User: The target is a Corynebacterium protein containing a pyridoxamine 5'-phosphate oxidase N-terminal domain.

Target sequence: MATLTDPMKEMISQQLPFLATVTDAKTLRPNLGPKRSLRVWDDHTLVYNENTGRQHYENLREGSLAAVAVVDWAELDGYRFIGPAEIHRTGPVWDACLAYAEAHGYAPPKAGVLIHVQQIYTLMIGAHAGELIDSDDPDYRV

Starting minibinder: SDFDFNFNEKDFDFGDEEIDLEDLMNSDDASDDEKKFYFAHFGAVFGVPPEAFLELVEQADGDFEKLFELVLEYLSS

Structure prediction before any mutation:
Amino acid sequence: MATLTDPMKEMISQQLPFLATVTDAKTLRPNLGPKRSLRVWDDHTLVYNENTGRQHYENLREGSLAAVAVVDWAELDGYRFIGPAEIHRTGPVWDACLAYAEAHGYAPPKAGVLIHVQQIYTLMIGAHAGELIDSDDPDYRV
Amino acid sequence: SDFDFNFNEKDFDFGDEEIDLEDLMNSDDASDDEKKFYFAHFGAVFGVPPEAFLELVEQADGDFEKLFELVLEYLSS
Repeated sequence: MATLTDPMKEMISQQLPFLATVTDAKTLRPNLGPKRSLRVWDDHTLVYNENTGRQHYENLREGSLAAVAVVDWAELDGYRFIGPAEIHRTGPVWDACLAYAEAHGYAPPKAGVLIHVQQIYTLMIGAHAGELIDSDDPDYRV
Repeated sequence: SDFDFNFNEKDFDFGDEEIDLEDLMNSDDASDDEKKFYFAHFGAVFGVPPEAFLELVEQADGDFEKLFELVLEYLSS
């Protein structure tokens, strides 16, 4: 598994994260949207509140990897986090997502979703743009 | 042609909205600035710099299959 560093965690808290998923290999339709609730769960895991239960949810349930981008547009810096999702509608992850929604005055989510980070890349313009920073899969490529 | 990354997220009412790439290319409802913001993030997810991705979107001229071919060609070069 890949490890979230303190600079990565800080950027996740400061920038609006975007989630991408894809339909099956036959159709390959990329789907994208902001997930304002996306936040650090632990050193290897992100969590977000799935509020719509629509295309991202269907894609993840069908086995799509999750890709998360956080970008500091002023500094032209950022990260891309990639990994499988785990959908929770009961239990501690679900309970934490309900508490998050209540604390922020949001409606209850349809699910709590963990993203288990396997690969981390830099995103942006510069000498190291797009480089793989961390991976638990040596065969993965961009 | 100079891409301006000075996005102000407060100017966009982003909830948990979802859009697929083809729908974004052909949207009548999104402003040009909203489209640029979403396209920049699509590029980021693909590992394509935002300015390069926006050029590929323009070359595709609303044709999603052409855009996908252009992205694959970019990534393999």

Where does the binder sit?

Reply: Across target strands bearing F18, P30, L32, V71 and L123, flanked by loops carrying R29, T52 and W73. All structures and binding effects here are computed, not measured. Each round mutates the reference, the best binder so far.

User: Binder H41 touches target F18 and W73, and A44 touches target L123. Does H41M+A44L reduce predicted affinity?

Reply: No, it raises it, and this becomes the reference. M41 adds target V71, while L44 adds V71, W73 and M124. Together they probably fill this hydrophobic patch better.

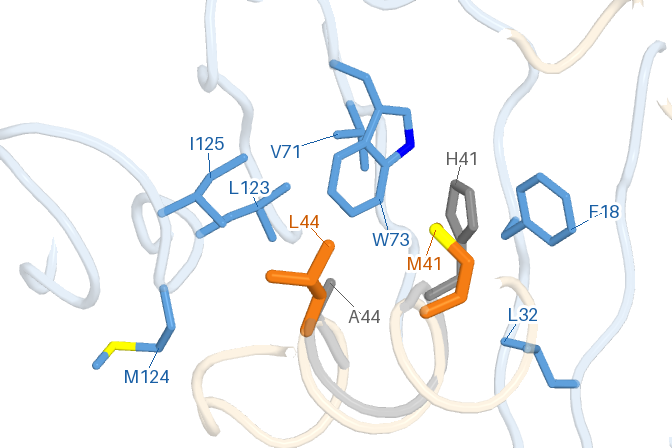
H41M+A44L near target F18, V71, W73 and L123, with old side chains gray, new ones orange and target residues blue. Only one of the repeated predictions is pictured each time, with dashes for its possible hydrogen bonds; the text goes by what most predictions agree on, which may be fewer bonds.

User: Binder D20 pairs with target R29 and hydrogen-bonds to N31, while F42 lies against target P30, N31 and L32. Would you expect D20S+F42L to help engagement?

Reply: No, it should hinder it greatly. No reliable pose emerges, so losing the charge or the ring could be responsible.

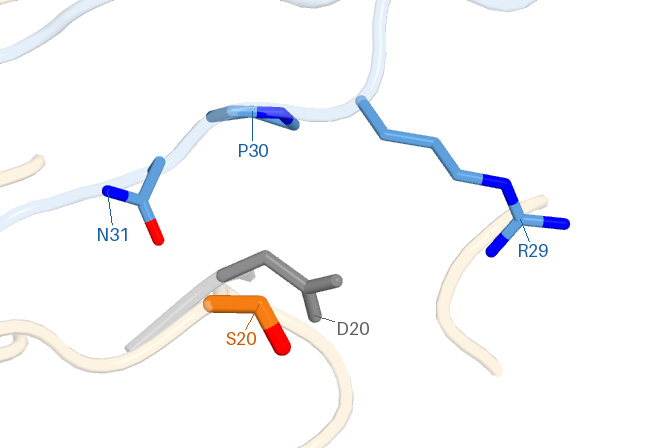
D20S beside target R29, P30 and N31.

User: At those same contacts, does D20Q+F42W leave affinity intact?

Reply: No, predicted affinity drops, and the placement is uncertain. Glutamine cannot form the salt bridge, and tryptophan may be too bulky.

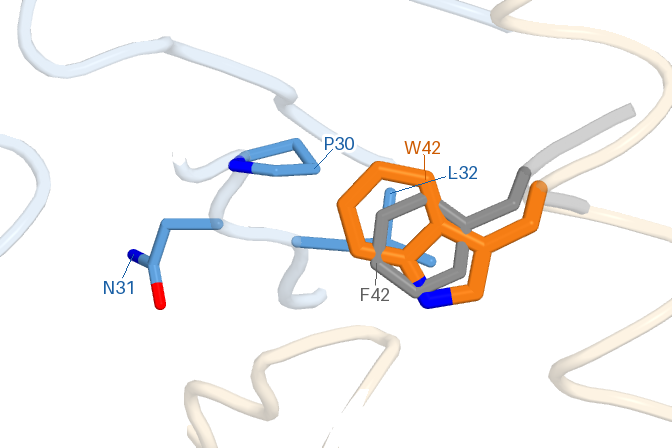
F42W beside target P30, N31 and L32.

User: Binder E9 touches target L16 and hydrogen-bonds to its backbone, while V48 grazes target M124. Does E9N+V48Y reduce affinity?

Reply: Yes, in the prediction. Without a dependable pose, I can only suggest that asparagine falls short or tyrosine crowds its neighbors.

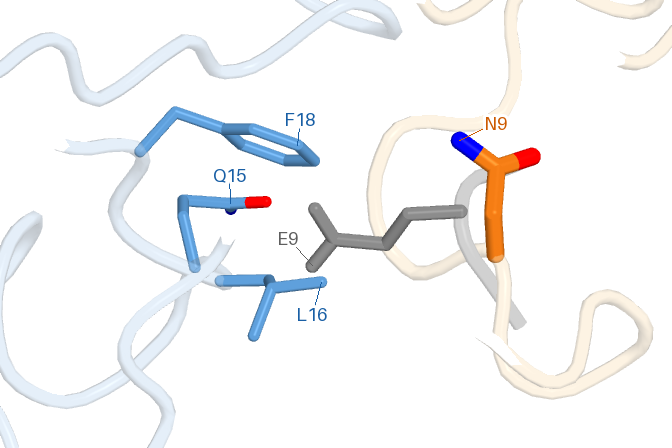
E9N near target Q15, L16 and F18.

User: Binder E18 hydrogen-bonds to target N31, T52 and the Q55 and H56 backbone, and pairs with K35. M41 covers target F18, V71 and W73. Should E18D+M41A help?

Reply: No, it should hinder engagement severely, and the binder has no clear placement. Both side chains shorten, plausibly straining the polar network and hollowing the hydrophobic patch.

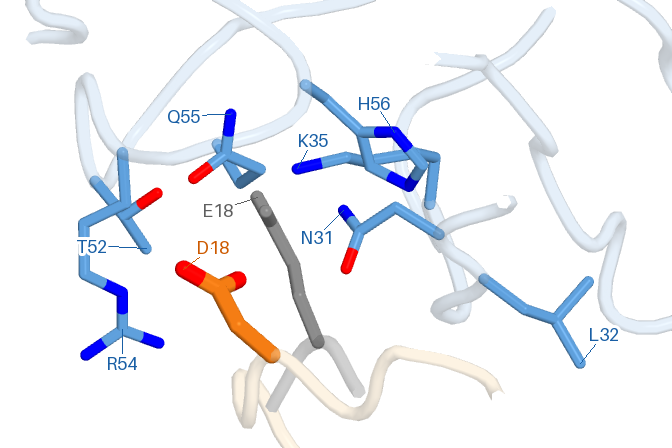
E18D near target N31, K35, T52 and H56, with the variant laid onto the earlier design's pose.

User: Binder E17 skims target P34 and R54, I19 bonds backbone to backbone with target L32, and F46 rests on target P30. Does affinity survive E17K+I19T+F46W?

Reply: No, computed affinity falls, with no trustworthy pose. Lysine might repel target R54, though the other mutations could matter as much.

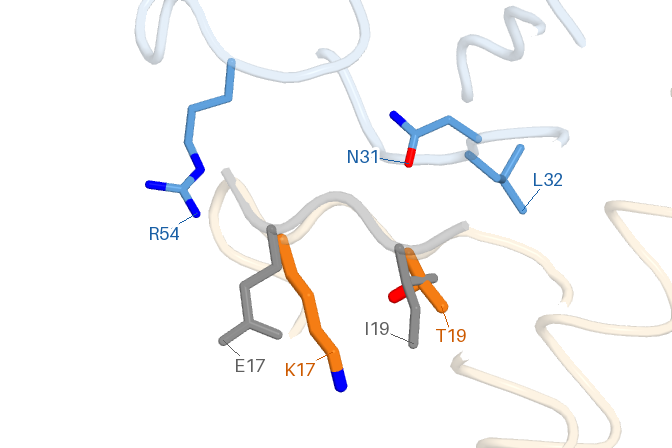
I19T+E17K near target N31, L32 and R54.

User: Binder F7 touches target W73, I19 pairs with the target L32 backbone, and G47 brushes target R80 and M124. Does F7A+I19M+G47F weaken binding?

Reply: Yes, sharply in the model, and docking is unresolved. An aromatic contact is removed, and phenylalanine may not fit where glycine sits.

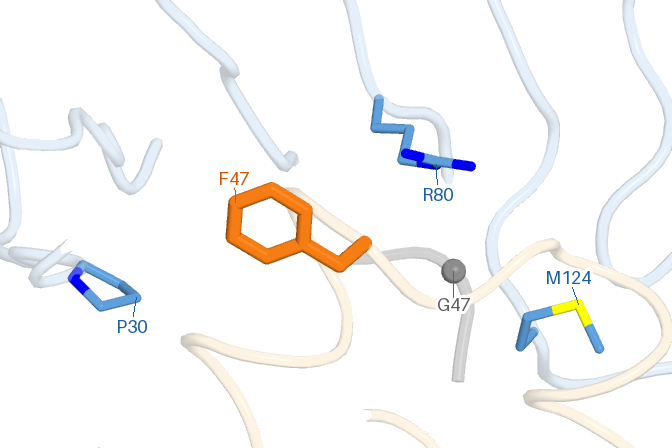
G47F near target P30, R80 and M124, with the variant laid onto the earlier design's pose.

User: Binder E17 lies near target R54, and D23 forms a salt bridge with target R29. Would you expect E17I+D23S to help?

Reply: No, engagement should suffer badly. The pose is unreliable, but removing acids near arginines may cost electrostatic attraction.

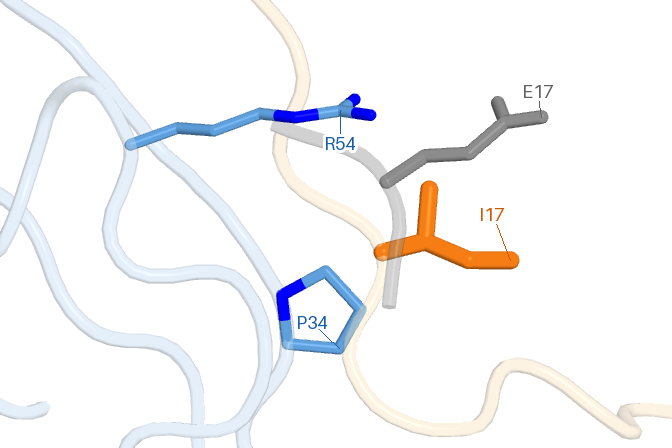
E17I near target P34 and R54.

User: Binder D16 contacts target T52 and R54, and E18 holds the polar network around target N31. Does D16K+E18A preserve affinity?

Reply: No, predicted affinity drops, without a settled pose. Alanine cannot make glutamate's side-chain hydrogen bonds, and lysine may be unwelcome near target R54.

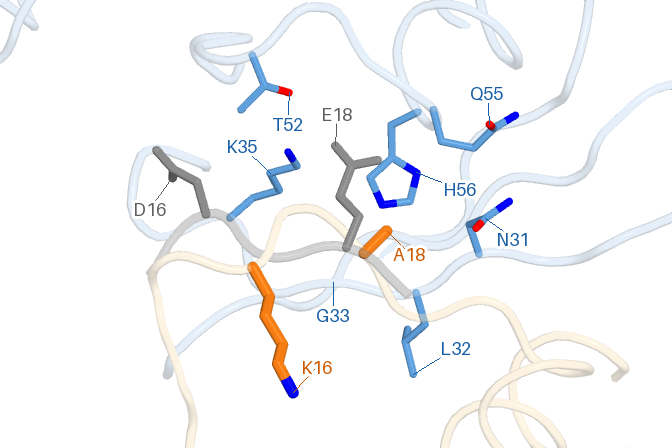
E18A+D16K near target N31, K35, T52 and H56.

User: Binder E22 pairs with target R29, and L44 touches target V71, W73, L123 and M124. Does E22D+L44M lower affinity?

Reply: Yes, it is predicted to. D22 keeps the salt bridge, while M44 loses target M124. That small change doesn't clearly explain the decline.

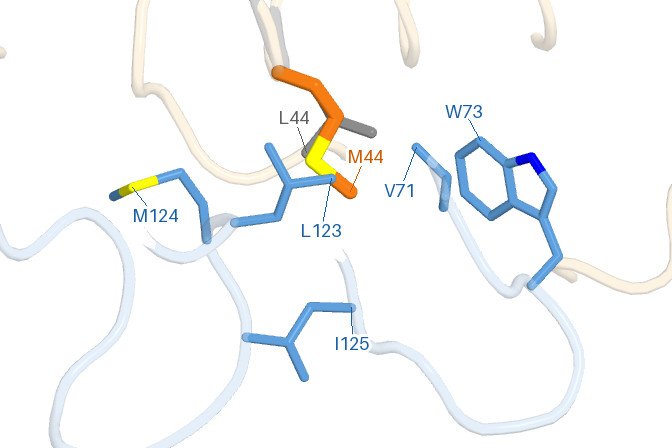
L44M among target V71, W73, L123 and M124.

User: Binder E17 skims target R54, F37 meets target F18 and W73, and L44 occupies the patch by target L123. Should E17L+F37S+L44F help?

Reply: No, it should be a major hindrance, and no convincing pose appears. Serine gives up aromatic packing, and a ring at 44 may be too large.

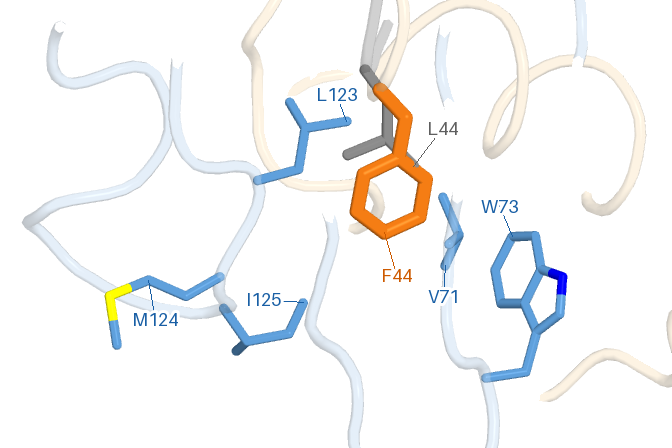
L44F among target V71, W73, L123 and M124.

User: Binder F3 has no steady target contact, and D20 engages target R29 and N31. Does F3Y+D20S leave affinity intact?

Reply: Predicted affinity actually increases, making this the reference. Y3 still has no steady partner, and S20 keeps the backbone hydrogen bond to target N31 but loses the salt bridge. The contacts don't explain the gain, but they suggest that bridge is dispensable, casting suspicion on F42L in round 2.

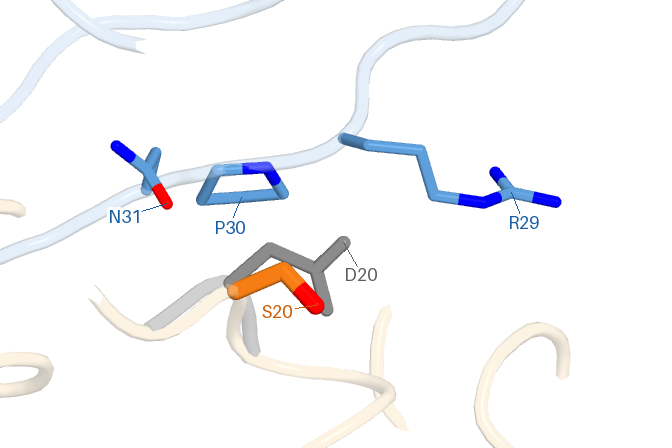
D20S next to target R29, P30 and N31.

User: Binder V45 touches target A20 and has a backbone hydrogen bond to R80, while V48 grazes target M124. Does V45I+V48I reduce affinity?

Reply: No, the prediction is about the same, so the reference stays. I45 adds target A67 and A69, I48 remains peripheral, and binder Y38 loses target L32. Extra bulk seems tolerated but unrewarded.

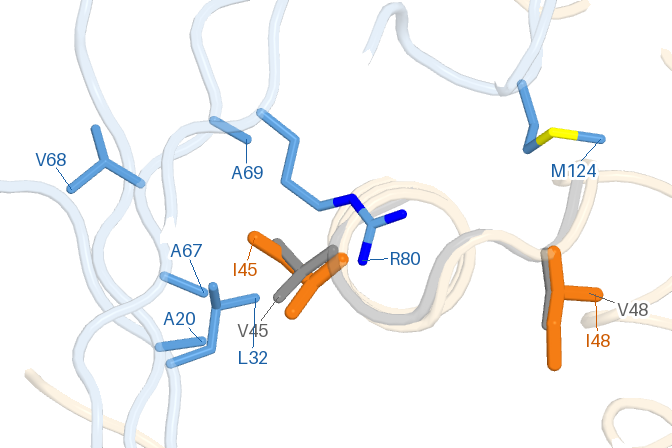
V45I+V48I near target A20, A67, A69 and M124.

User: Binder F42 and F46 both lean on target P30, with F42 also reaching N31 and L32. Would you expect F42L+F46L to help?

Reply: No, it should hinder engagement greatly, leaving no credible pose. Aromatic rings stack well on proline, and at least one may be needed here.

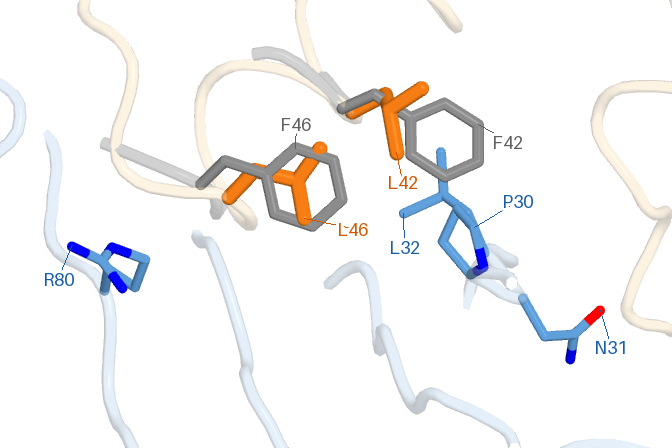
F42L+F46L near target P30, N31, L32 and R80.

User: Binder F14 touches target L16, F18 and P34, E22 pairs with target R29, and F37 meets target F18 and W73. Does affinity hold with F14L+E22T+F37M?

Reply: No, modelled affinity drops. L14 only brushes target R36, T22 has no steady partner, and M37 keeps target F18 but loses W73. The lost packing and salt bridge could each contribute.

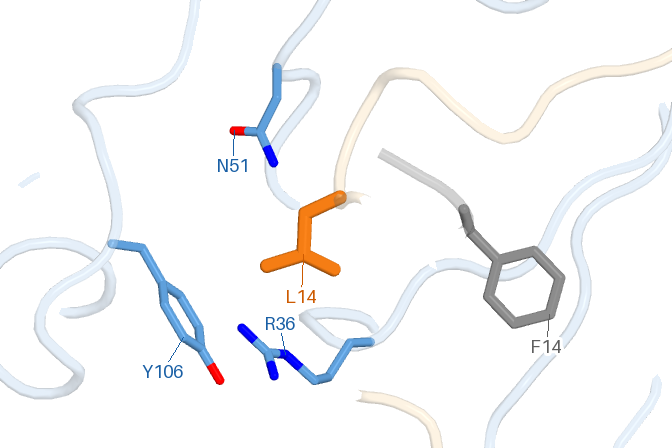
F14L near target R36, N51 and Y106, with the old binder laid onto the new pose.

User: Binder F5 rests on target W73, and F42 on target P30 to L32. Does F5L+F42L reduce affinity?

Reply: Yes, the prediction is weaker and the pose doubtful. Every variant replacing F42 has fared poorly, which implicates that ring, although it never changes alone.

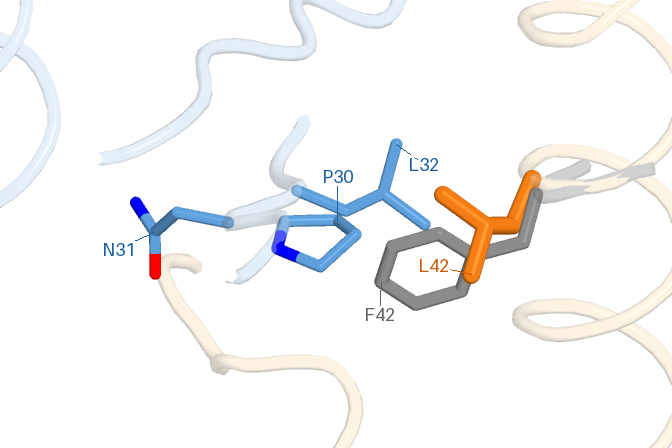
F42L beside target P30, N31 and L32.

User: Binder F46 touches target P30, and F68 touches target L28. Should F46L+F68M help?

Reply: Yes, it should, and it becomes the reference. L46 keeps target P30, while M68 reaches both L28 and P30. Flexible methionine may settle better around the proline. The ring at 46 appears dispensable, again pointing to F42L in round 14.

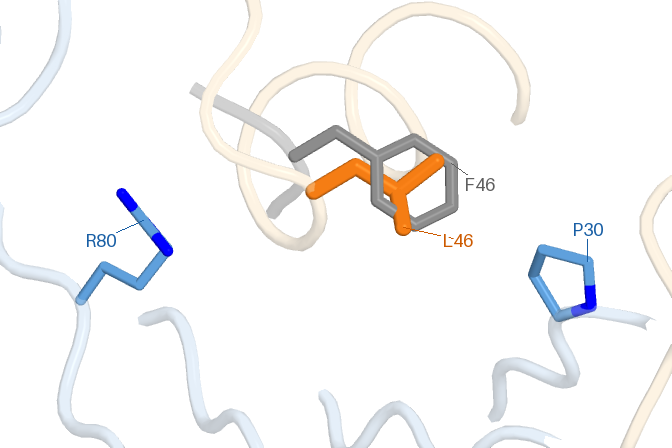
F46L near target P30 and R80.

User: Binder G15 grazes target P34 and R36, L44 touches target W73, L123 and M124, and V45 touches target A20 and L32. Does G15L+L44I+V45A leave affinity intact?

Reply: Predicted affinity actually rises, giving a new reference. L15 lies against target P34, as binder F14 loses its packing there and on L16 and F18. I44 contacts target V71, W73 and L123, with a backbone hydrogen bond to R80, while A45 makes only light contact. The helix may seat better, but no single mutation can take credit.

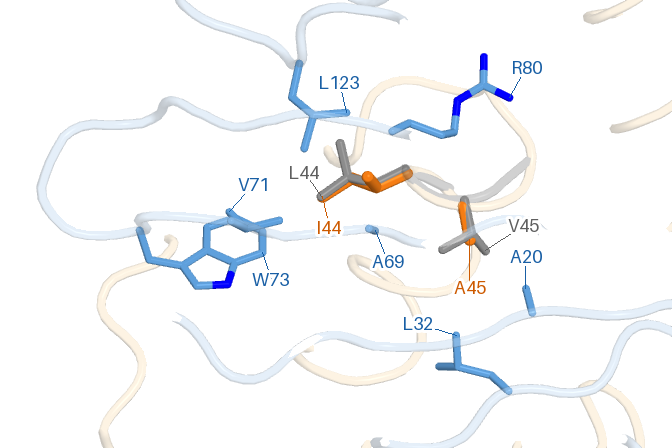
L44I+V45A near target A20, V71, W73, R80 and L123.

User: Binder E22 pairs with target R29, and I44 contacts target V71, W73, L123 and R80. Does E22D+I44L reduce affinity?

Reply: Yes, computed affinity declines. D22 touches target R29 without a salt bridge. L44 gains target M124 but loses the R80 hydrogen bond, and binder F37 leaves target W73. E22D also appears in the round 10 decline, so glutamate's extra reach may matter.

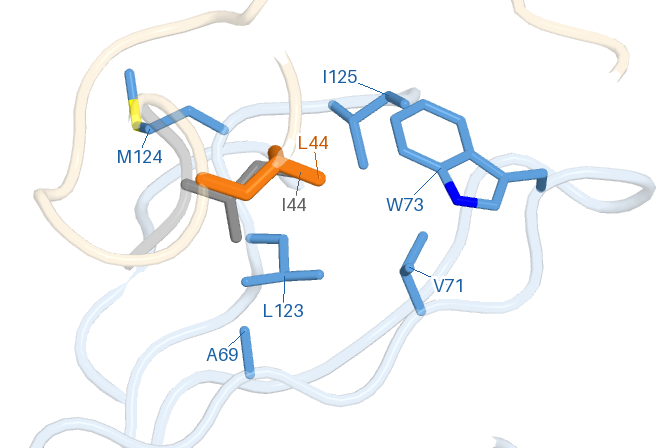
I44L among target V71, W73, L123 and M124.

User: Which design comes out best?

Reply: The round 18 design, carrying F3Y+G15L+D20S+H41M+A44I+V45A+F46L+F68M. It is predicted to bind far better than the start, with a confidently modelled interface.

Its sequence: SDYDFNFNEKDFDFLDEEISLEDLMNSDDASDDEKKFYFAMFGIALGVPPEAFLELVEQADGDFEKLMELVLEYLSS

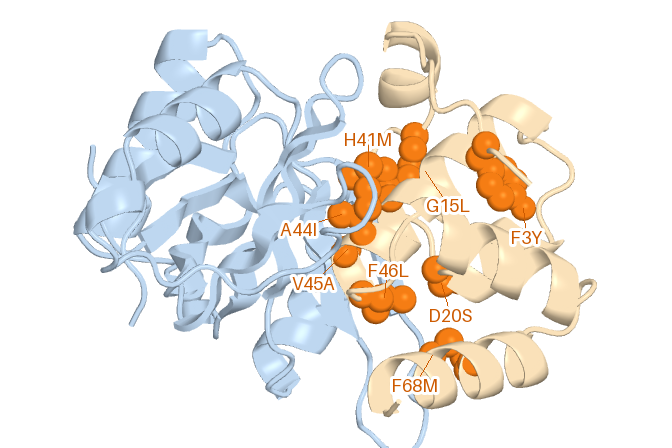
The whole final complex, with the target pale blue, the binder pale orange and side chains that differ from the start as orange spheres.

User: What does this target want from a binder?

Reply: The predictions favor hydrophobic cover over target F18, V71, W73 and L123, supplied by binder F37, M41 and a branched aliphatic residue at 44, with F5 and F7 also against W73. Around target L28, P30 and L32, they favor phenylalanine at binder 42, accompanied by L46 and M68.

On the polar side, they favor glutamate at binder 18 for the network around target N31 and T52, and at 22 for target R29. Binder I19 and L21 add backbone hydrogen bonds to target L32 and P30. Binder positions 20 and 45 accept small side chains.

Since mutations always come in groups, the cautions are inferences. The predictions argue against replacing binder F42, shortening E18, E22 or M41, putting large rings at 44 or 46 to 48, and removing the acids near target R54.